Side chains at the interface of a CesT minibinder

A lone tryptophan sat on a strand in the binding site, in the company of a leucine-rich helix and a loop with two prolines. The site belonged to CesT, a Tir chaperone family protein from Pseudomonadota, and its partner was a helical minibinder of 63 residues. Every structure and outcome here came from computation, and none was measured at the bench.

The target sequence: MYKKFDDLLNDLARSRPTEQSKDGRLFFFNEQPVALIPGEMEGVHWMDIHIELKRFHVDTLAAALKVLQANLEMGSSTPIPTWFAINDKTSKLVFINRLDWRYITAKVLEDHILRCIEQMGEALRTEGV

The starting binder: MSEYEKELTRLLKKGTKKETVEYVEKHGIMPPPKSEESYRRMKLVLEPSVESAIIHIRYRASQ

Modelled complex:
Amino acid sequence: MYKKFDDLLNDLARSRPTEQSKDGRLFFFNEQPVALIPGEMEGVHWMDIHIELKRFHVDTLAAALKVLQANLEMGSSTPIPTWFAINDKTSKLVFINRLDWRYITAKVLEDHILRCIEQMGEALRTEGV
Amino acid sequence: MSEYEKELTRLLKKGTKKETVEYVEKHGIMPPPKSEESYRRMKLVLEPSVESAIIHIRYRASQ
């Protein structure tokens, strides 16, 4: 169990390239950038895993509505809170997954992130149904 | 554009997050959840999904 979020990130940095970003720390999983963003409210702690998809831009209202619909369908099929957001400045699609960082190891987190990357394409396909 | 999409668009542009979430829960075109657990998970992601759409749409409109 980690007492500080940075301790988890430092452990992960032992195995994955990393650099600082404006809202958190960026890690690279086989060329895929992944941001780890801490959150807390009234003693409840979490981490949001952000995976921005370089090839996917949401530039229209219709596309944004399709993303919302895909999130609703995906929410029924995943065991933890998972959704797509849209970077409001770049219009790139962002996969988001919410975890409690205090109770996972860097190895478990690494394996989980790799699974998330694998799953992103499948969720995008279902949004067109 | 369907009636659902028209009203959702209005809510995403001018409504509150709460109003929009309630509208989607009541009128959304969603596959029926296979179980109560699936329904609960879908509900957990609904609010943040609506929030992201609101932020993006209103940011784009402000440009």
């Amino acid at each position: 169990m980690y007492k500080k979020f940075d301790d988890l990130l430092n452990d992960l940095a032992r195995s994955r390239p990393t650099e600082q970003s404006k809202d958190g720390r960026l890690f690279f999983f086989n060329e895929q950038p992944v941001a780890l963003i801490p959150g807390e409210m009234e003693g409840v702690h979490w981490m949001d895993i952000h995976i921005e998809l370089k090839r996917f831009h949401v530039d229209t209202l219709a596309a944004a509505l399709k993303v919302l619909q895909a999130n609703l369908e995906m929410g029924s099929s995943t065991p933890i809170p998972t959704w797509f957001a849209i970077n409001d400045k770049t219009s790139k699609l962002v996969f988001i997954n919410r975890l409690d960082w205090r109770y996972i190891t860097a190895k478990v987190l690494e394996d989980h992130i790799l699974r998330c990357i694998e799953q992103m394409g499948e969720a995008l396909r279902t949004e067109g149904v | 554009m369907s009636e659902y999409e028209k009203e959702l668009t209005r809510l995403l542009k001018k409504g509150t997050k709460k109003e929009t979430v309630e509208y989607v829960e009541k009128h959304g075109i969603m596959p029926p959840p296979k179980s109560e657990e699936s329904y609960r998970r879908m509900k957990l992601v609904l609010e943040p999904s609506v929030e992201s759409a609101i932020i993006h749409i209103r940011y784009r409109a402000s440009q």

The binder laid its third helix across the site, while its first helix and a loop met the target's helix. Each step made one mutation in the baseline, meaning the best design up to that point.

The first step was H56W, in the binder's third helix, where histidine rested against the target's I86 and S91. The variant was predicted to bind far worse. It could not be placed reliably on the target, so no contacts explained the loss, though the larger ring may have been hard to accommodate in this particular design.

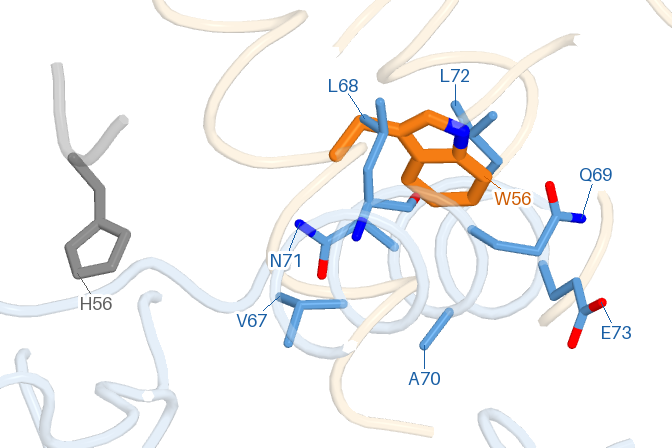
H56W overlaid on the earlier design's pose near target L68, Q69, N71 and L72, with the old side chain gray, the new one orange and target residues blue. Each close-up shows one of several predicted models, with close polar atoms joined by dashes; the text goes by what most predictions agree on, which may be fewer bonds.

Next came L8Y, in the first helix, where leucine touched the target's L65 and L68. This was expected to be a much weaker binder, and its position on the target was uncertain. A broad ring with a polar tip probably fitted those leucines less well than another leucine did.

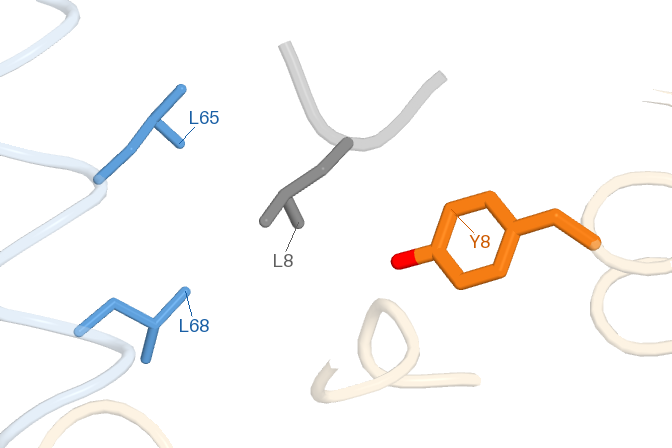
L8Y overlaid on the earlier design's pose, with target L65 and L68.

I55Y replaced a third-helix isoleucine that only grazed the target's D88. Predicted binding was worse, and the starting design remained the baseline. No dependable arrangement emerged, so crowding of the target's loop by tyrosine was only a possibility.

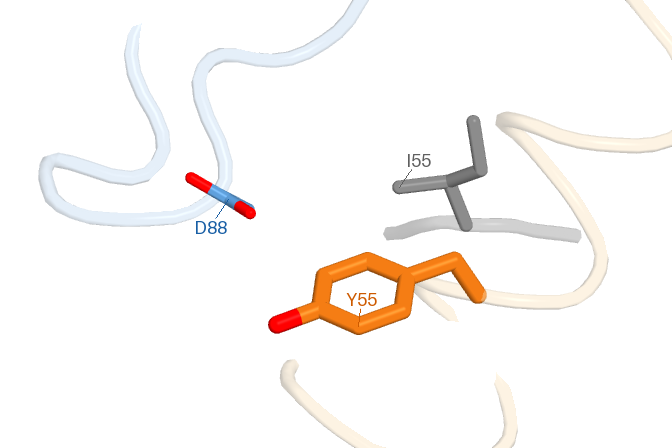
I55Y beside target D88.

P48Q changed a proline within the third helix that lay against the target's tryptophan, W83. The variant was predicted to bind far better and became the baseline. Glutamine still touched W83, while the binder's R41 gained contacts with target I80 and P81, and its V45 lost P81. Proline lacks the backbone amide hydrogen that a helix uses for bonding, so removing it plausibly let the helix form and sit better.

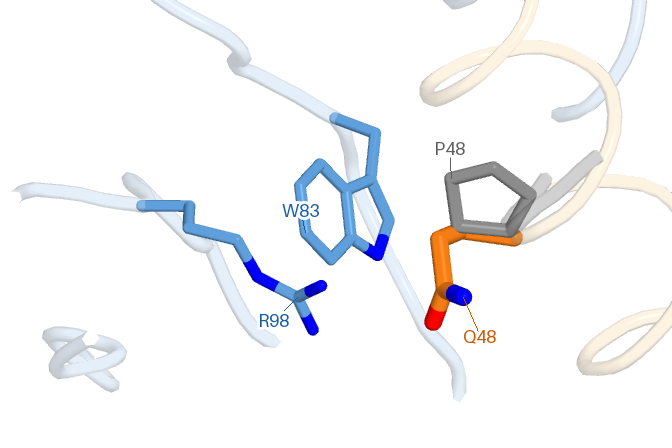
P48Q with target W83 and R98.

One turn earlier, L44W replaced a leucine that met the target's P81 and R98. The prediction was for a much weaker binder, with no trustworthy placement. The space beside the target's loop may have been too tight for an indole ring, and leucine stayed.

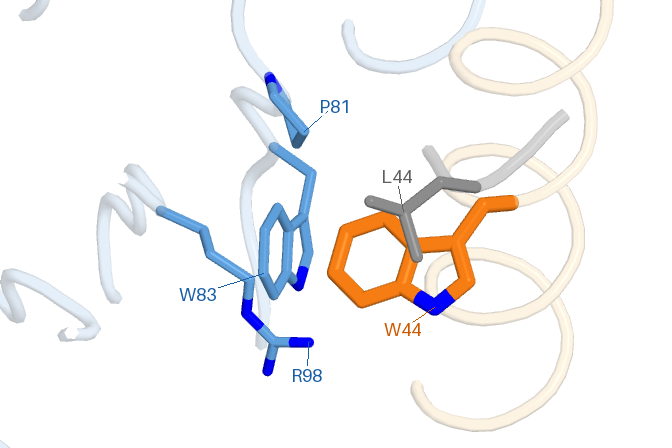
L44W among target P81, W83 and R98.

In the binder's loop, M30W exchanged a methionine that leaned on the target's L72. Predicted binding was about the same, so methionine was kept. Tryptophan touched the same leucine, which suggested that either hydrophobic side chain could cover it and that extra bulk added little.

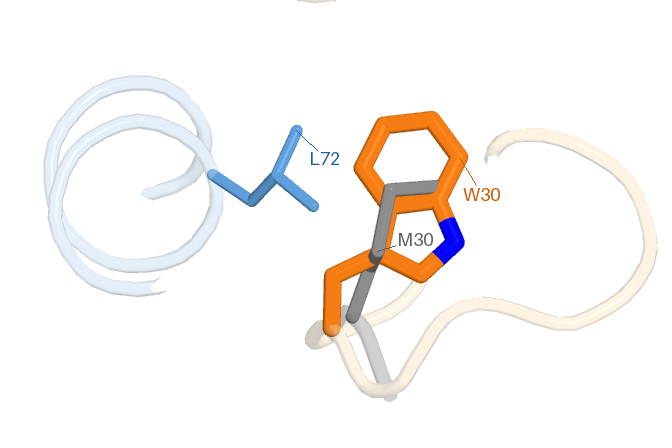
M30W next to target L72.

L8R returned to the binder's leucine facing target L65 and L68. This variant was predicted to bind far worse, and no convincing complex formed in the model. Arginine would have brought a charge to a greasy patch, probably giving up water with no partner to compensate.

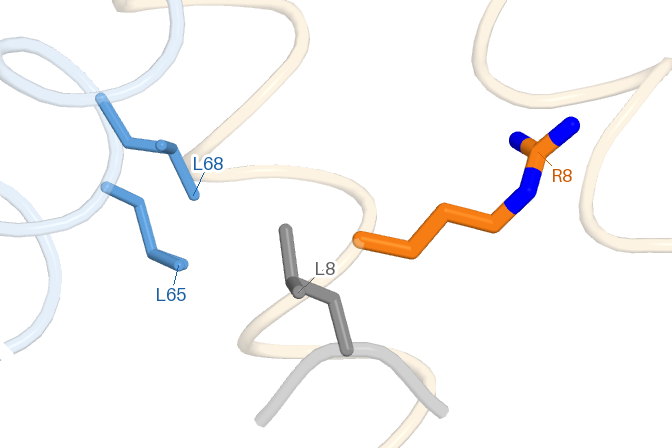
L8R superimposed on the earlier design's pose, with target L65 and L68.

S49H altered a third-helix serine that nestled against the target's N71 and hydrogen-bonded to it. A much weaker binder was expected, and its placement was unresolved. Histidine can also form hydrogen bonds, so the likelier trouble was its size at a spot where the two proteins came close.

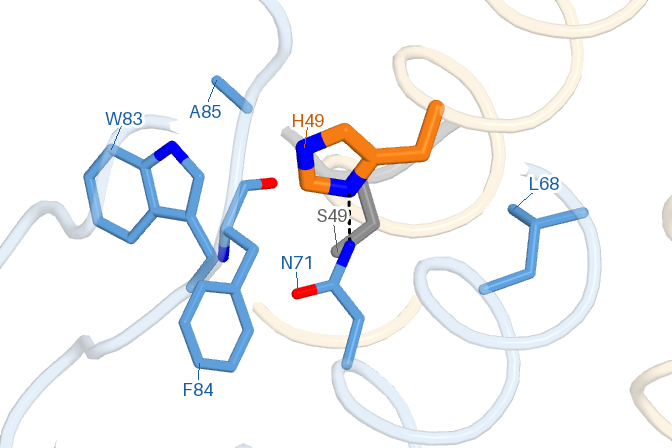
S49H with target L68, N71, W83 and A85.

I55V trimmed the binder's isoleucine, which in this baseline rested on the target's D88. Expected binding hardly moved, and isoleucine stayed. Valine kept the contact. Taken with the earlier tyrosine, this suggested a position that could spare a carbon more easily than accept a large ring.

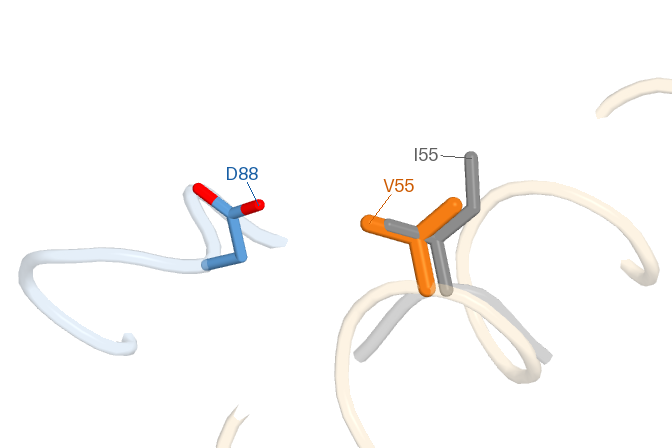
I55V beside target D88.

L8Y was then tried on the baseline carrying Q48, with the leucine still against target L65 and L68. Once more, it was predicted to bind far worse. This time tyrosine was seen touching both leucines, while the binder's E5 gained target L65 and its I57 lost target L61. The ring may have nudged the helices out of their preferred fit, even while keeping the same partners.

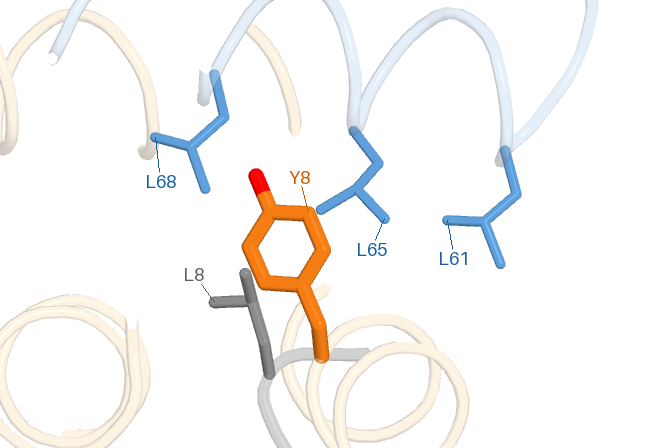
L8Y with target L61, L65 and L68.

P31T replaced a proline in the binder's loop that lay against the target's S76. The two designs were predicted to bind about equally, and the baseline stood. Threonine only brushed S76, so that contact probably mattered little. A loop also accommodates proline more readily than the middle of a helix does.

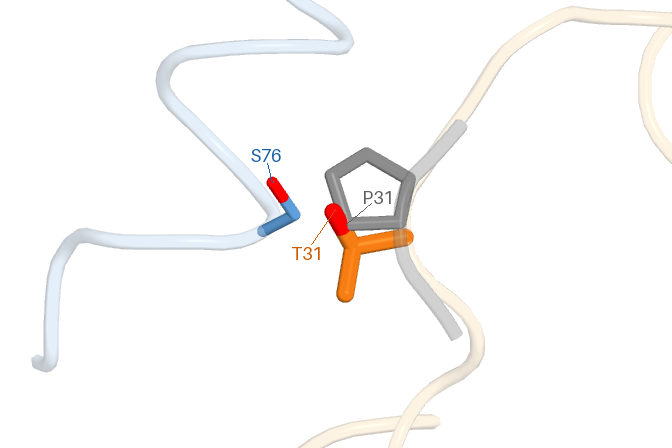
P31T near target S76.

Back in the first helix, T9W changed a threonine that touched the target's L61. The result was expected to be a far weaker binder. Tryptophan still reached L61, and the binder's V45 regained target P81, so the contacts did not explain the drop. Excess bulk was one possible cause.

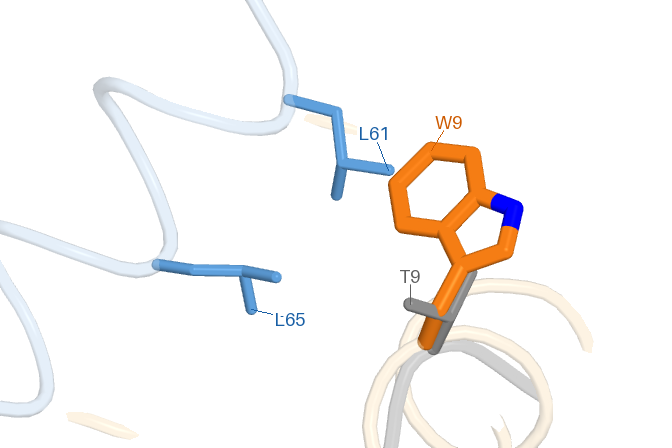
T9W with target L61 and L65.

T9I put isoleucine in place of that same threonine beside target L61. Predicted binding was essentially unchanged, and threonine was retained. Isoleucine touched both L61 and L65 of the target, to no evident benefit. It branches near the backbone as threonine does, which may be why it was tolerated where tryptophan was not.

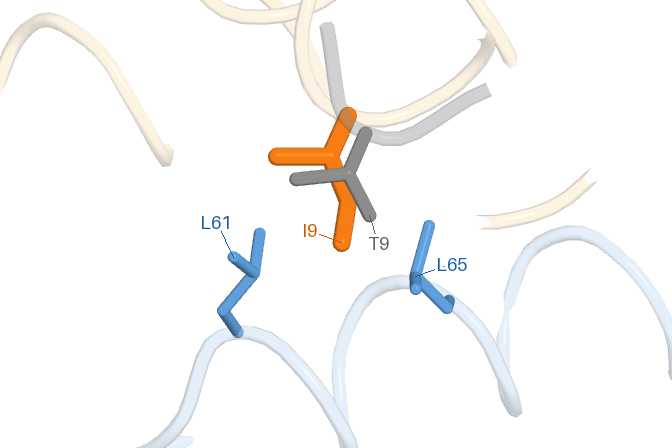
T9I with target L61 and L65.

R41W replaced a third-helix arginine that hydrogen-bonded to the backbone of the target's T78 and ran along P79, I80 and P81. The variant was predicted to bind much worse. Tryptophan held on to P81 alone. Arginine probably suited this loop because its flexible stem could follow the surface while its tip reached a backbone oxygen.

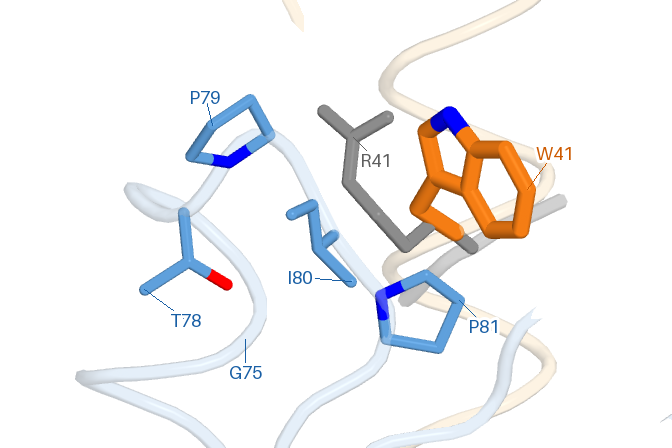
R41W alongside target T78, P79, I80 and P81.

A53I enlarged a third-helix alanine that had no consistent contact with the target. This was expected to be a stronger binder, and it became the baseline. Isoleucine reached the target's A64 and L68, although the binder's I57 lost target L61. The added carbons apparently filled a hydrophobic gap that alanine had left open.

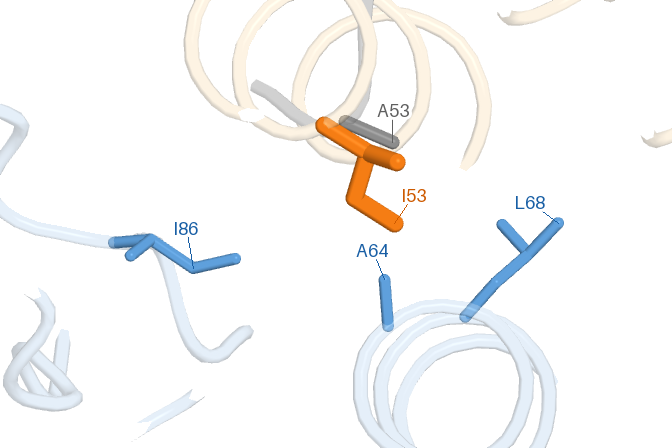
A53I with target A64, L68 and I86.

H56W was then made with Q48 and I53 in place. Here the histidine touched the target's I86 and S91 and hydrogen-bonded to the backbone of its V58. The variant was predicted to bind better and was carried forward. Tryptophan gave up that backbone bond but formed one to S91, and it spread across target V58, A64, I86, D88 and S91. Elsewhere, the binder's E5, P31 and Y59 gained contacts with target L65, L72 and K89, respectively, while its L8 left L68 and its S49 fitted less closely against N71.

The broad ring probably filled the space between the target's helix and strands more completely. Yet the same mutation had been predicted to bind far worse in the starting design. Its value thus depended on Q48, I53 or both, and no variant separated those possibilities.

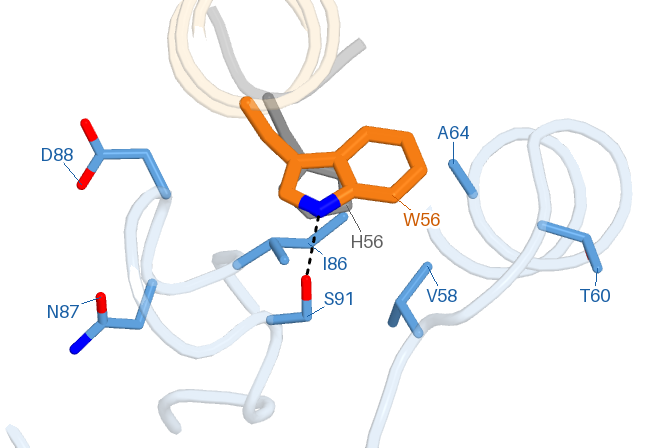
H56W among target V58, A64, I86, D88 and S91.

M42Y changed a third-helix methionine that rested on the target's S76. Expected binding stayed about level, so methionine remained. Tyrosine touched target L72 instead, and the binder's loop rearranged its contacts: M30 gained target E73, I29 lost its backbone hydrogen bond to Q69, and P31 lost L72 and S76. The gains and losses may have roughly cancelled.

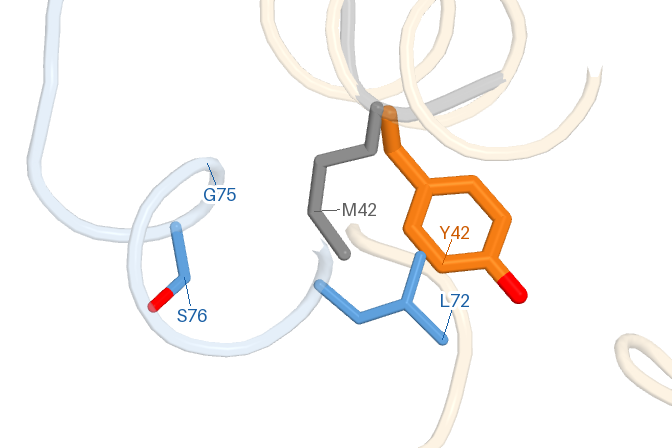
M42Y with target L72, G75 and S76.

The best design overall carried P48Q, A53I and H56W. It was predicted to bind far better than the start, and its interface was modelled with confidence.

Its sequence: MSEYEKELTRLLKKGTKKETVEYVEKHGIMPPPKSEESYRRMKLVLEQSVESIIIWIRYRASQ

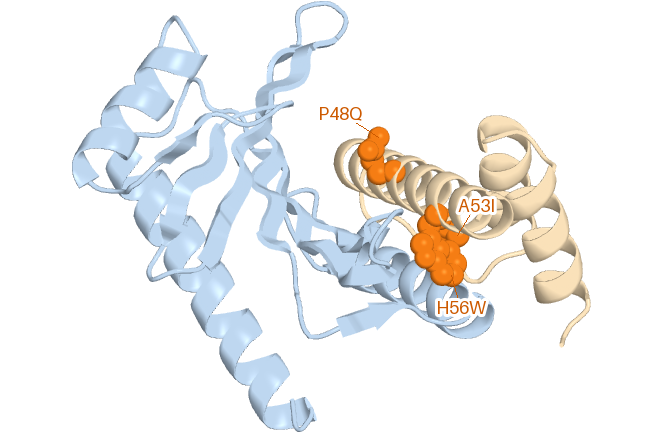
The whole final complex, with the target pale blue, the binder pale orange and the side chains that differ from the start as orange spheres.

So what did this target want? The predictions favored a binder whose third helix carried most of the interface, with glutamine over proline at 48 against target W83, and isoleucine at 53 against target A64 and L68. With those present, they favored tryptophan at 56. They also favored keeping the binder's R41 along the target's loop, its small S49 bonded to target N71, and its leucines at 8 and 44.

Binder positions 30, 31 and 42 tolerated the replacements tried, while 9 and 55 accepted compact branched side chains. The things to avoid were arginine or tyrosine at 8 and the aromatic rings tried at 9, 41, 44, 49 and 55. Added bulk improved predicted binding only at 53 and 56, where it reached more of the target's hydrophobic surface, and at 56 even that depended on the rest of the helix.